# Fitting a minibinder to V-type ATP synthase subunit F

A surface that mixes hydrocarbon with charge poses a double problem: a binder must cover the nonpolar side chains without leaving nearby polar groups buried and unpaired. The site on V-type ATP synthase subunit F from a Candidatus Bathyarchaeota archaeon was such a surface, with largely nonpolar helix and strand faces bordered by charged residues and loops. All structures and effects described here came from computation, not experiment.

Target sequence: MPGRIVVIADEETCTLFRLAGIGETYSVADPGEARRIVEQLEKGEDYILALVSERIASSMEGFEDLAVNLKMVTLIAFPDRRGAPTKATDTLREIVKRAIGFEVAV

Starting minibinder, 75 residues: SKFKLKVKKEYEFSVGDISIAIYQVEDGVIILFKLKDKKRVDELKAYAINKFDADPYDFKEGDSYYLEIQFYRDN

Co-folded model of the target and the binder:
């Protein structure tokens, strides 16, 4: 079954993902419009991973209820703000890098 | 002797030569991009630094190119 990755966020964030090769992006600010996009995606035939900016998701009434009731769309909210770096950034980078190497080799 | 870190791969999706992996951490999300070539890595890295004020980390593993971006919440 073909899968799709979709991004619903502001334009700067959507551009980031487009540069990564993820071309299906929706640049929106209105949580109502974001909800309608998710509902339209749910009606399709493809399994979809939808990355939704946390600013939009937090303003969307009933986000958690929507997320658990979708069958075709998986919603993941992510912070699209540039926050202060976490401690142990180098350690996190090494853990992720090692997990990739381990998984790929097997 | 650092704080205990919890990193869990939450999702992985692949479309053609491109994939992403999403890792939950305490204060945010780490997104790892598997990119098709070094040109794509350099372009994404430059944008992330200049427009997003991020601190991306790129590396090569085998024949694959990766770029990691950490998205953190403000306190």
């Amino acid at each position: 079954m073909p899968g799709r990755i979709v991004v619903i966020a502001d334009e700067e964030t959507c551009t980031l993902f487009r540069l990564a090769g993820i071309g299906e992006t929706y640049s929106v600010a209105d949580p109502g419009e974001a909800r309608r996009i998710v509902e339209q995606l749910e009606k399709g035939e493809d399994y979809i991973l939808a990355l939704v900016s946390e600013r939009i998701a937090s303003s969307m009434e009933g986000f958690e209820d929507l997320a658990v009731n979708l069958k075709m769309v998986t919603l993941i909210a992510f912070p699209d703000r540039r926050g202060a770096p976490t401690k142990a950034t180098d350690t996190l980078r090494e853990i992720v890098k090692r997990a990739i190497g381990f998984e790929v080799a097997v | 002797s650092k704080f205990k870190l919890k990193v869990k791969k939450e999702y992985e999706f692949s479309v053609g030569d491109i994939s992403i992996a999403i890792y939950q951490v305490e204060d945010g999300v780490i997104i790892l991009f598997k990119l098709k070539d070094k040109k794509r890595v350099d372009e994404l890295k430059a944008y992330a630094i200049n427009k997003f004020d991020a601190d991306p980390y790129d590396f090569k593993e085998g024949d694959s190119y990766y770029l990691e971006i950490q998205f953190y919440r403000d306190n």

Each trial altered the baseline, the best design up to that point. Position numbers in the changes refer to the binder.

## Trial 1. Positions 3, 52 and 57

Changing F to L at position 3, F to L at 52 and Y to P at 57 left the ranking about level, and the baseline stayed. In the binder's helix, F52 had lain against target E12, T13, L16 and R82, whereas leucine kept only L16. Proline at 57 still met target R93, although binder D55 lost its salt bridge to that arginine. Position 3 had no stable contact either way. The lost contacts were apparently dispensable or offset.

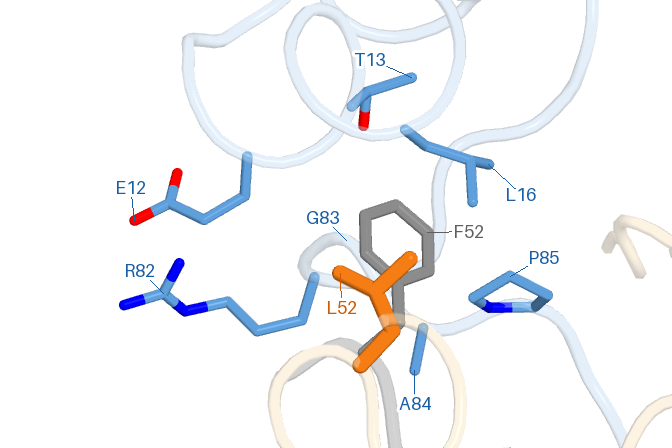
F to L at position 52 near target E12, T13, L16 and R82, with the old side chain gray, the new one orange and target residues blue. In every panel, a dashed line is a polar contact in that particular model; the discussion ignores those that don't recur across predictions.

## Trial 2. Positions 11 and 35

With Y to W at position 11 and L to Y at 35, the design was a better predicted binder and became the baseline. On the first strand, tryptophan kept tyrosine's contacts with target L49 and I76 but gave up T74. On the third strand, Y35 lay against target A20 as leucine had, and added a hydrogen bond to its backbone. Tyrosine can cover a small nonpolar residue while satisfying a neighboring polar group, a plausible benefit, though neither change was tested alone.

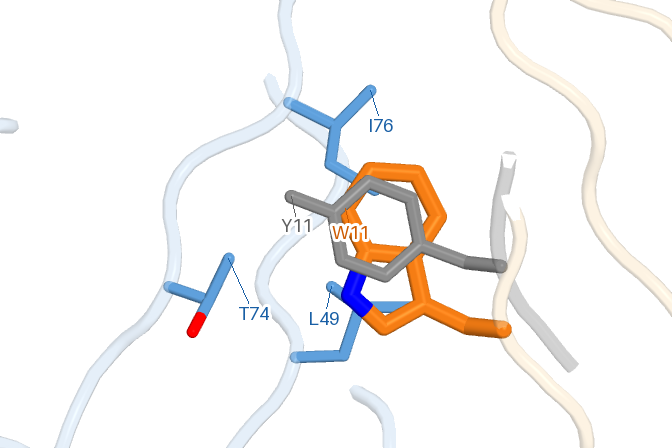
Y to W at position 11, beside target L49, T74 and I76.

## Trial 3. Position 3

F to V at position 3 had no appreciable predicted effect and was not kept. This loop residue, previously without a lasting contact, gained a backbone hydrogen bond to target T91. Such a bond needs no particular side chain, and one near a chain end may be worth little.

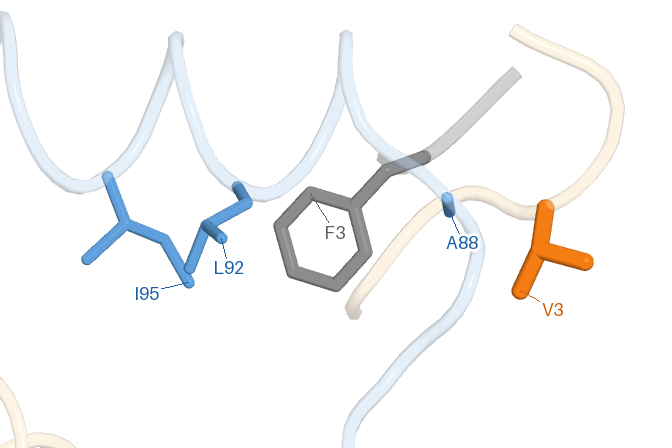
F to V at position 3, with target A88, L92 and I95.

## Trial 4. Positions 3, 31 and 72

F to K at position 3, I to Y at 31 and Y to F at 72 came out far behind in the prediction and were discarded. I31, on the third strand, had rested against target F17. Tyrosine also reached L16 and hydrogen-bonded to the backbone of P79, but the binder moved, and its W11 lost target L49. F72 met target L92, while K3 found no partner. The larger ring at 31 may have gained its contacts at the expense of the overall fit.

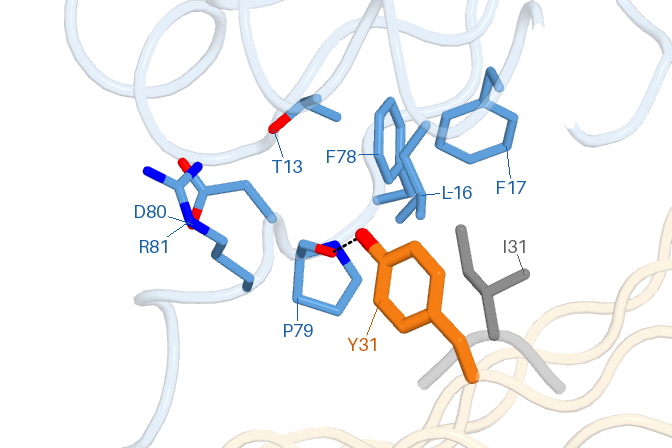
I to Y at position 31, among target L16, F17, F78 and P79.

## Trial 5. Positions 31, 44 and 57

The predicted effect of I to R at position 31, L to R at 44 and Y to D at 57 was strongly negative, so the baseline stood. No reliable binding arrangement emerged. Binder I31 had covered target F17, and binder L44 had covered L16, L19 and A20. Burying arginine against such nonpolar groups is costly and offers a likely explanation, although the aspartate may have contributed.

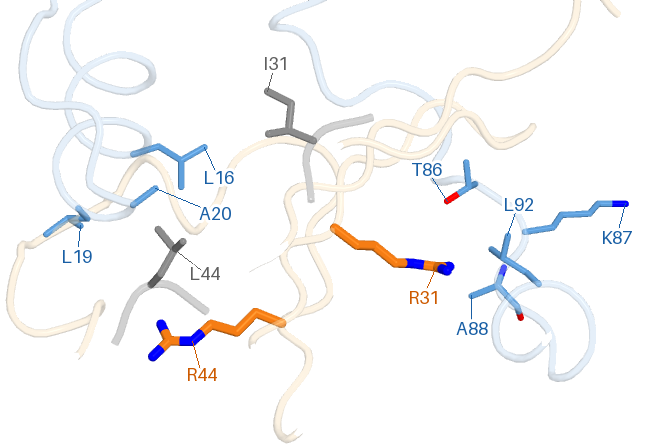
L to R at position 44 and I to R at 31, overlaid on the baseline pose with target L16, L19, A20 and L92.

## Trial 6. Positions 10, 71 and 74

A variant with E to M at position 10, F to W at 71 and D to T at 74 ranked worse and was dropped. On the fifth strand, F71 had nestled among target L16, F17, F78 and P79. Tryptophan retained these and extended to D80 and P85. M10 made no stable contact, and T74 only grazed target R81. The contacts did not explain the decline.

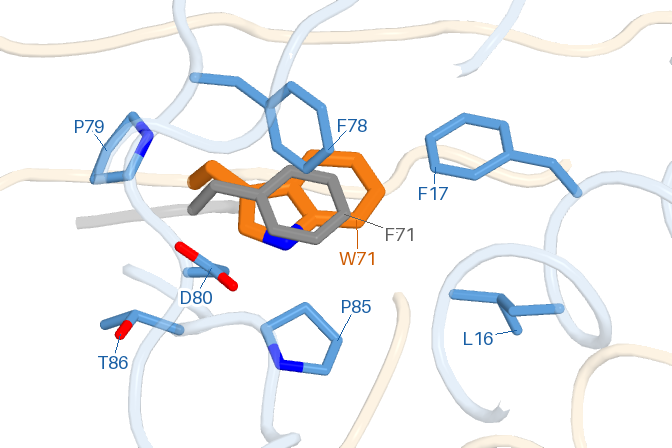
F to W at position 71, with target L16, F17, F78, P79, D80 and P85.

## Trial 7. Positions 11 and 13

W to F at position 11 and F to I at 13 finished even with the baseline in the prediction, and neither was adopted. F11 held target L49 and I76 and added T74. I13 kept target P2 and I5 but lost R4 and L49. This edge of the binder's sheet seemed to accept nonpolar side chains of several shapes.

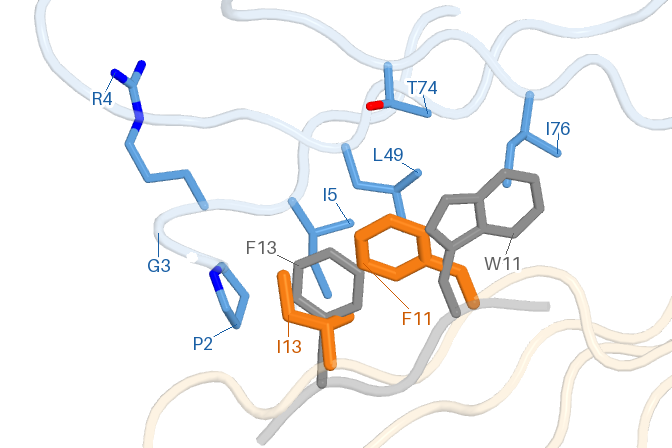
F to I at position 13 and W to F at 11, facing target P2, R4, I5, L49 and I76.

## Trial 8. Positions 47, 71 and 73

Y to F at position 47, F to A at 71 and R to P at 73 gave a much poorer predicted binder, which was set aside. The complex could not be modelled with confidence. The changes removed the hydroxyl with which Y47 had bonded to the backbone of target E12, the ring that had met target F17 and F78, and the charge that had paired R73 with target E54. Any of these losses could have mattered.

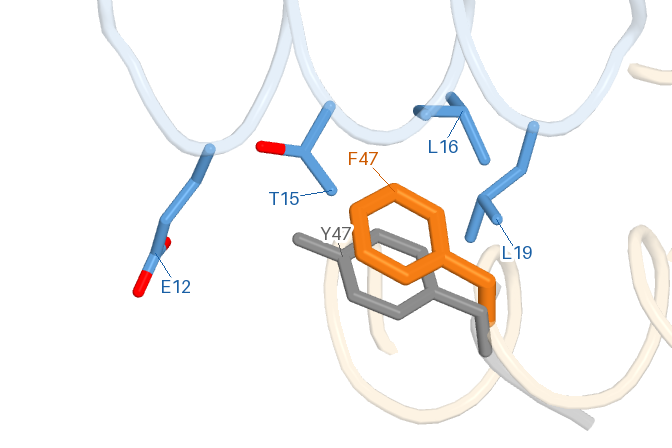
Y to F at position 47, overlaid on the baseline pose with target E12, T15, L16 and L19.

## Trial 9. Positions 13, 54 and 71

After F to D at position 13, A to H at 54 and F to L at 71, the design came out behind in the prediction and went no further. Aspartate lost phenylalanine's hold on target P2, R4, I5 and L49. L71 still reached target F78 and P79, but no longer L16 or F17. Histidine met target R82 as alanine had. Thinner nonpolar coverage at two separate patches was the probable cost.

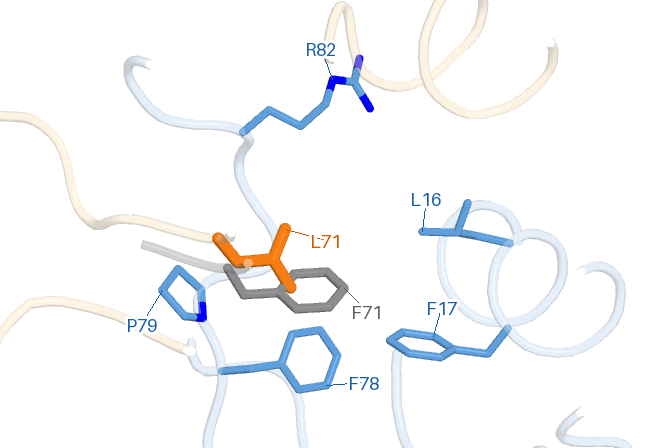
F to L at position 71, near target L16, F17, F78 and P79.

## Trial 10. Positions 3 and 13

F to E at position 3 and F to Y at 13 ranked about the same as the baseline, which remained in place. Tyrosine kept target R4 and I5, lost P2 and L49, and hydrogen-bonded to the backbone of G3. The glutamate merely brushed target T91. Trading some packing for a hydrogen bond appeared to be an even exchange.

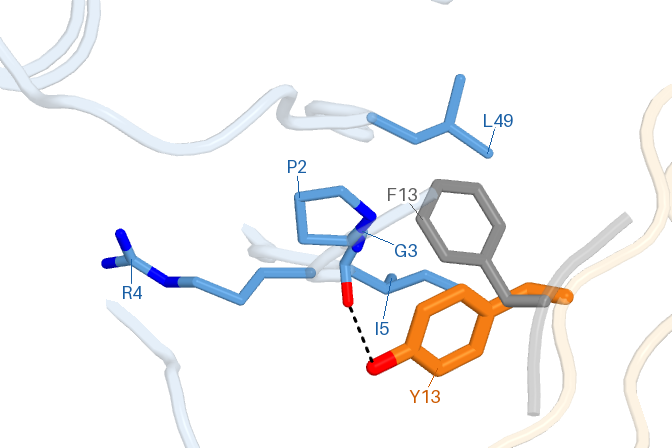
F to Y at position 13, with target P2, G3, R4, I5 and L49.

## Trial 11. Positions 52, 71 and 74

F to S at position 52, F to L at 71 and D to A at 74 ranked far worse and were not retained. The prediction found no dependable placement for the binder. Both phenylalanines had contacted target L16, whereas D74 had no regular partner. Since leucine at 71 had still allowed a defined complex in trial 9, removing both rings from around L16 may have been too much.

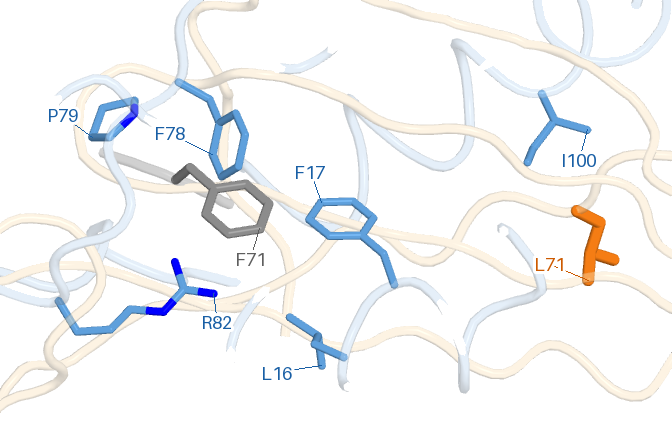
F to L at position 71, overlaid on the baseline pose with target L16, F17, F78 and P79.

## Trial 12. Positions 22, 55 and 74

I to V at position 22, D to L at 55 and D to N at 74 came out ahead in the prediction, and all three entered the baseline. On the second strand, the shorter valine met target L49 in place of I5 and L51. Neither loop aspartate had held a stable contact, and L55 and N74 only skimmed target R93 and T86, respectively. Shedding unpaired charges may have helped, but the contacts gave no clear reason.

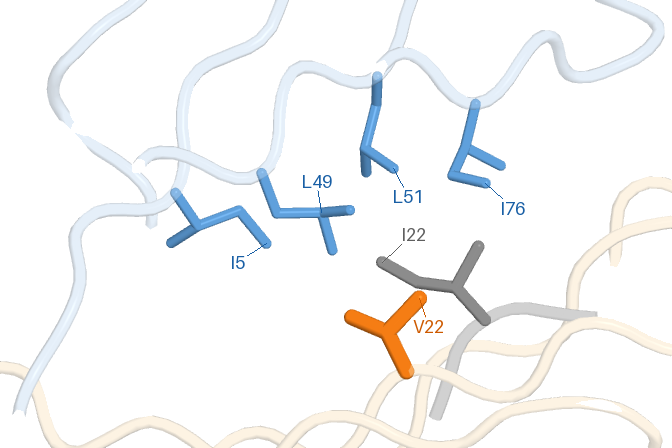
I to V at position 22, with target I5, L49, L51 and I76.

## Trial 13. Position 44

The predicted effect of L to V at position 44 was positive, and valine was carried forward. This helix residue kept target L19 and A20 but released L16. The binder shifted, bringing its I31 against target L51 and its Y57 against target A88. Because this change was made alone, the gain belonged to it. The shorter side chain probably let the two surfaces settle together more comfortably.

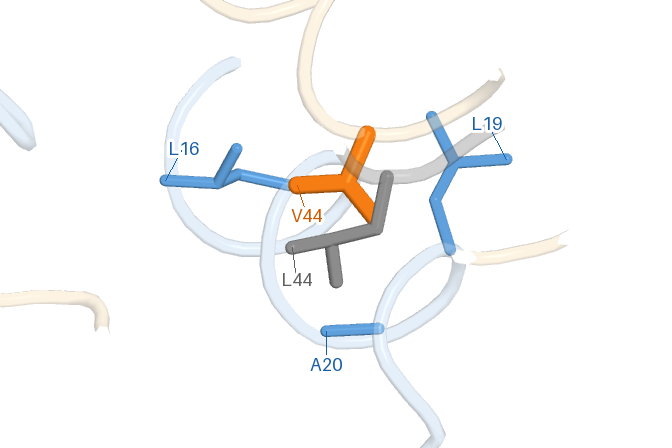
L to V at position 44, facing target L16, L19 and A20.

## Trial 14. Positions 19, 52 and 72

S to P at position 19, F to L at 52 and Y to L at 72 made neither a better nor a poorer predicted binder, and the baseline was unchanged. Proline gained target F102 and L72 gained target T86. L52 kept target E12 and L16 but lost G83, while binder Y57 let go of target R93. Gains and losses seemed to cancel, and leucine again appeared adequate at 52.

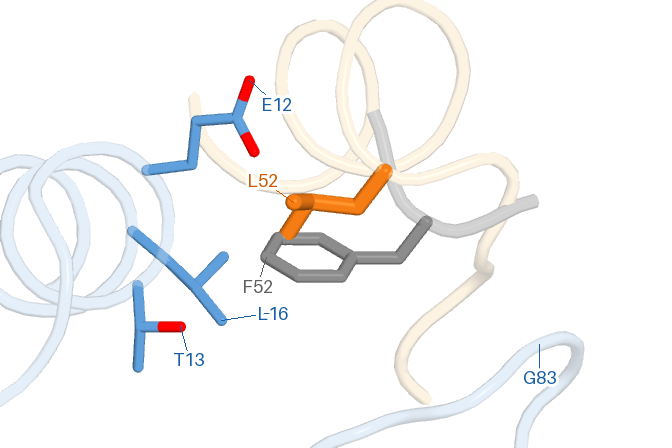
F to L at position 52, beside target E12, T13, L16 and G83.

## Trial 15. Position 20

I to Y at position 20 yielded a poorer predicted binder, so isoleucine stayed. On the second strand, it had lain at the very fringe of target I5, G21 and I22. Tyrosine pressed against I5 and I22, but binder F13, I31 and F71 lost target G3, L51 and D80, respectively. The added bulk apparently disturbed the fit elsewhere.

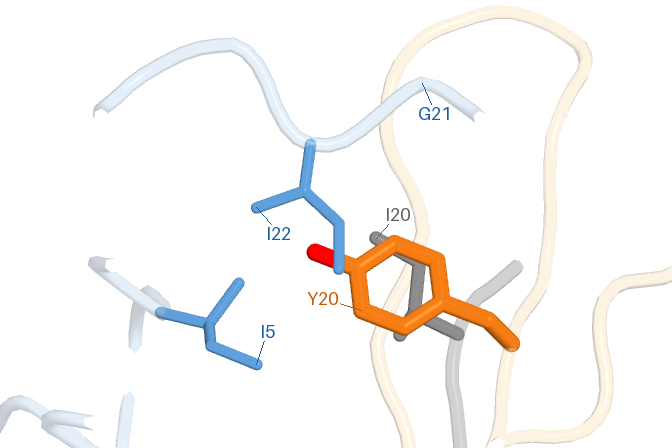
I to Y at position 20, with target I5, G21 and I22.

## Trial 16. Position 12

With E to N at position 12, the predicted effect was neutral, and the change was not taken up. Neither side chain on this first-strand position engaged the target consistently, so removing the charge probably altered little.

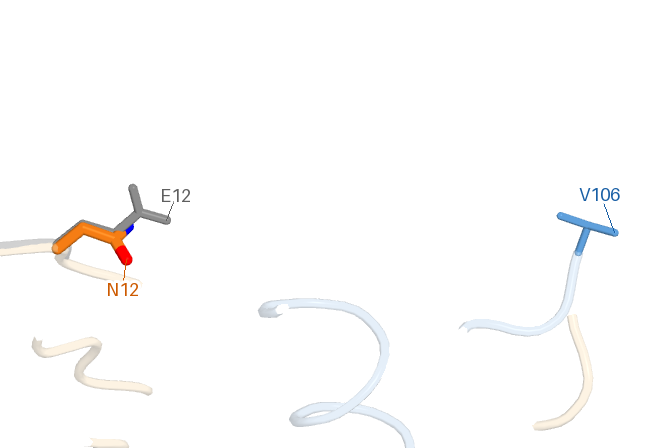
E to N at position 12, with target V106.

## The resulting design

The best design overall came from trial 13. It carried W11, V22, Y35, V44, L55 and N74, had a confidently modelled interface, and was a far better predicted binder than the start.

Final sequence: SKFKLKVKKEWEFSVGDISIAVYQVEDGVIILFKYKDKKRVDEVKAYAINKFDALPYDFKEGDSYYLEIQFYRNN

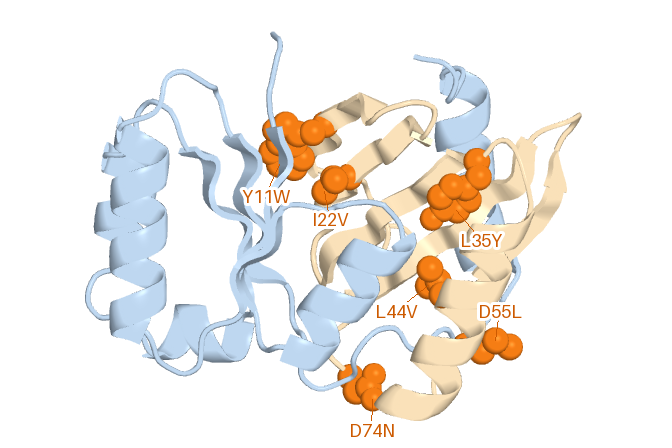
The whole final complex, with the target pale blue, the binder pale orange and side chains that differ from the start as orange spheres.

## What this target wants from a binder

The predictions favored well-fitted nonpolar coverage of the target helix bearing L16, F17, L19 and A20. On the binder, that meant a compact valine at 44, isoleucine at 31, phenylalanine or leucine at 52, and phenylalanine at 71, which also reached target F78 and P79. Every variant altered at 31 or 71 ranked worse, though always with other changes present. The target's strand residues I5, L49 and I76 suited an aromatic side chain at binder position 11, a large hydrophobic one at 13 and valine at 22.

The favored polar groups had definite partners. Binder Y35 and Y47 bonded to the backbone of target A20 and E12, and binder R73 paired with target E54, although none was tested alone. Binder positions 3 and 12 offered little.

The predictions argued against charge at binder positions 13, 31 and 44, against removing the rings at 52 and 71 together, and against tyrosine's bulk at 20. They favored side chains that let the whole interface fit over those that simply touched more of the target.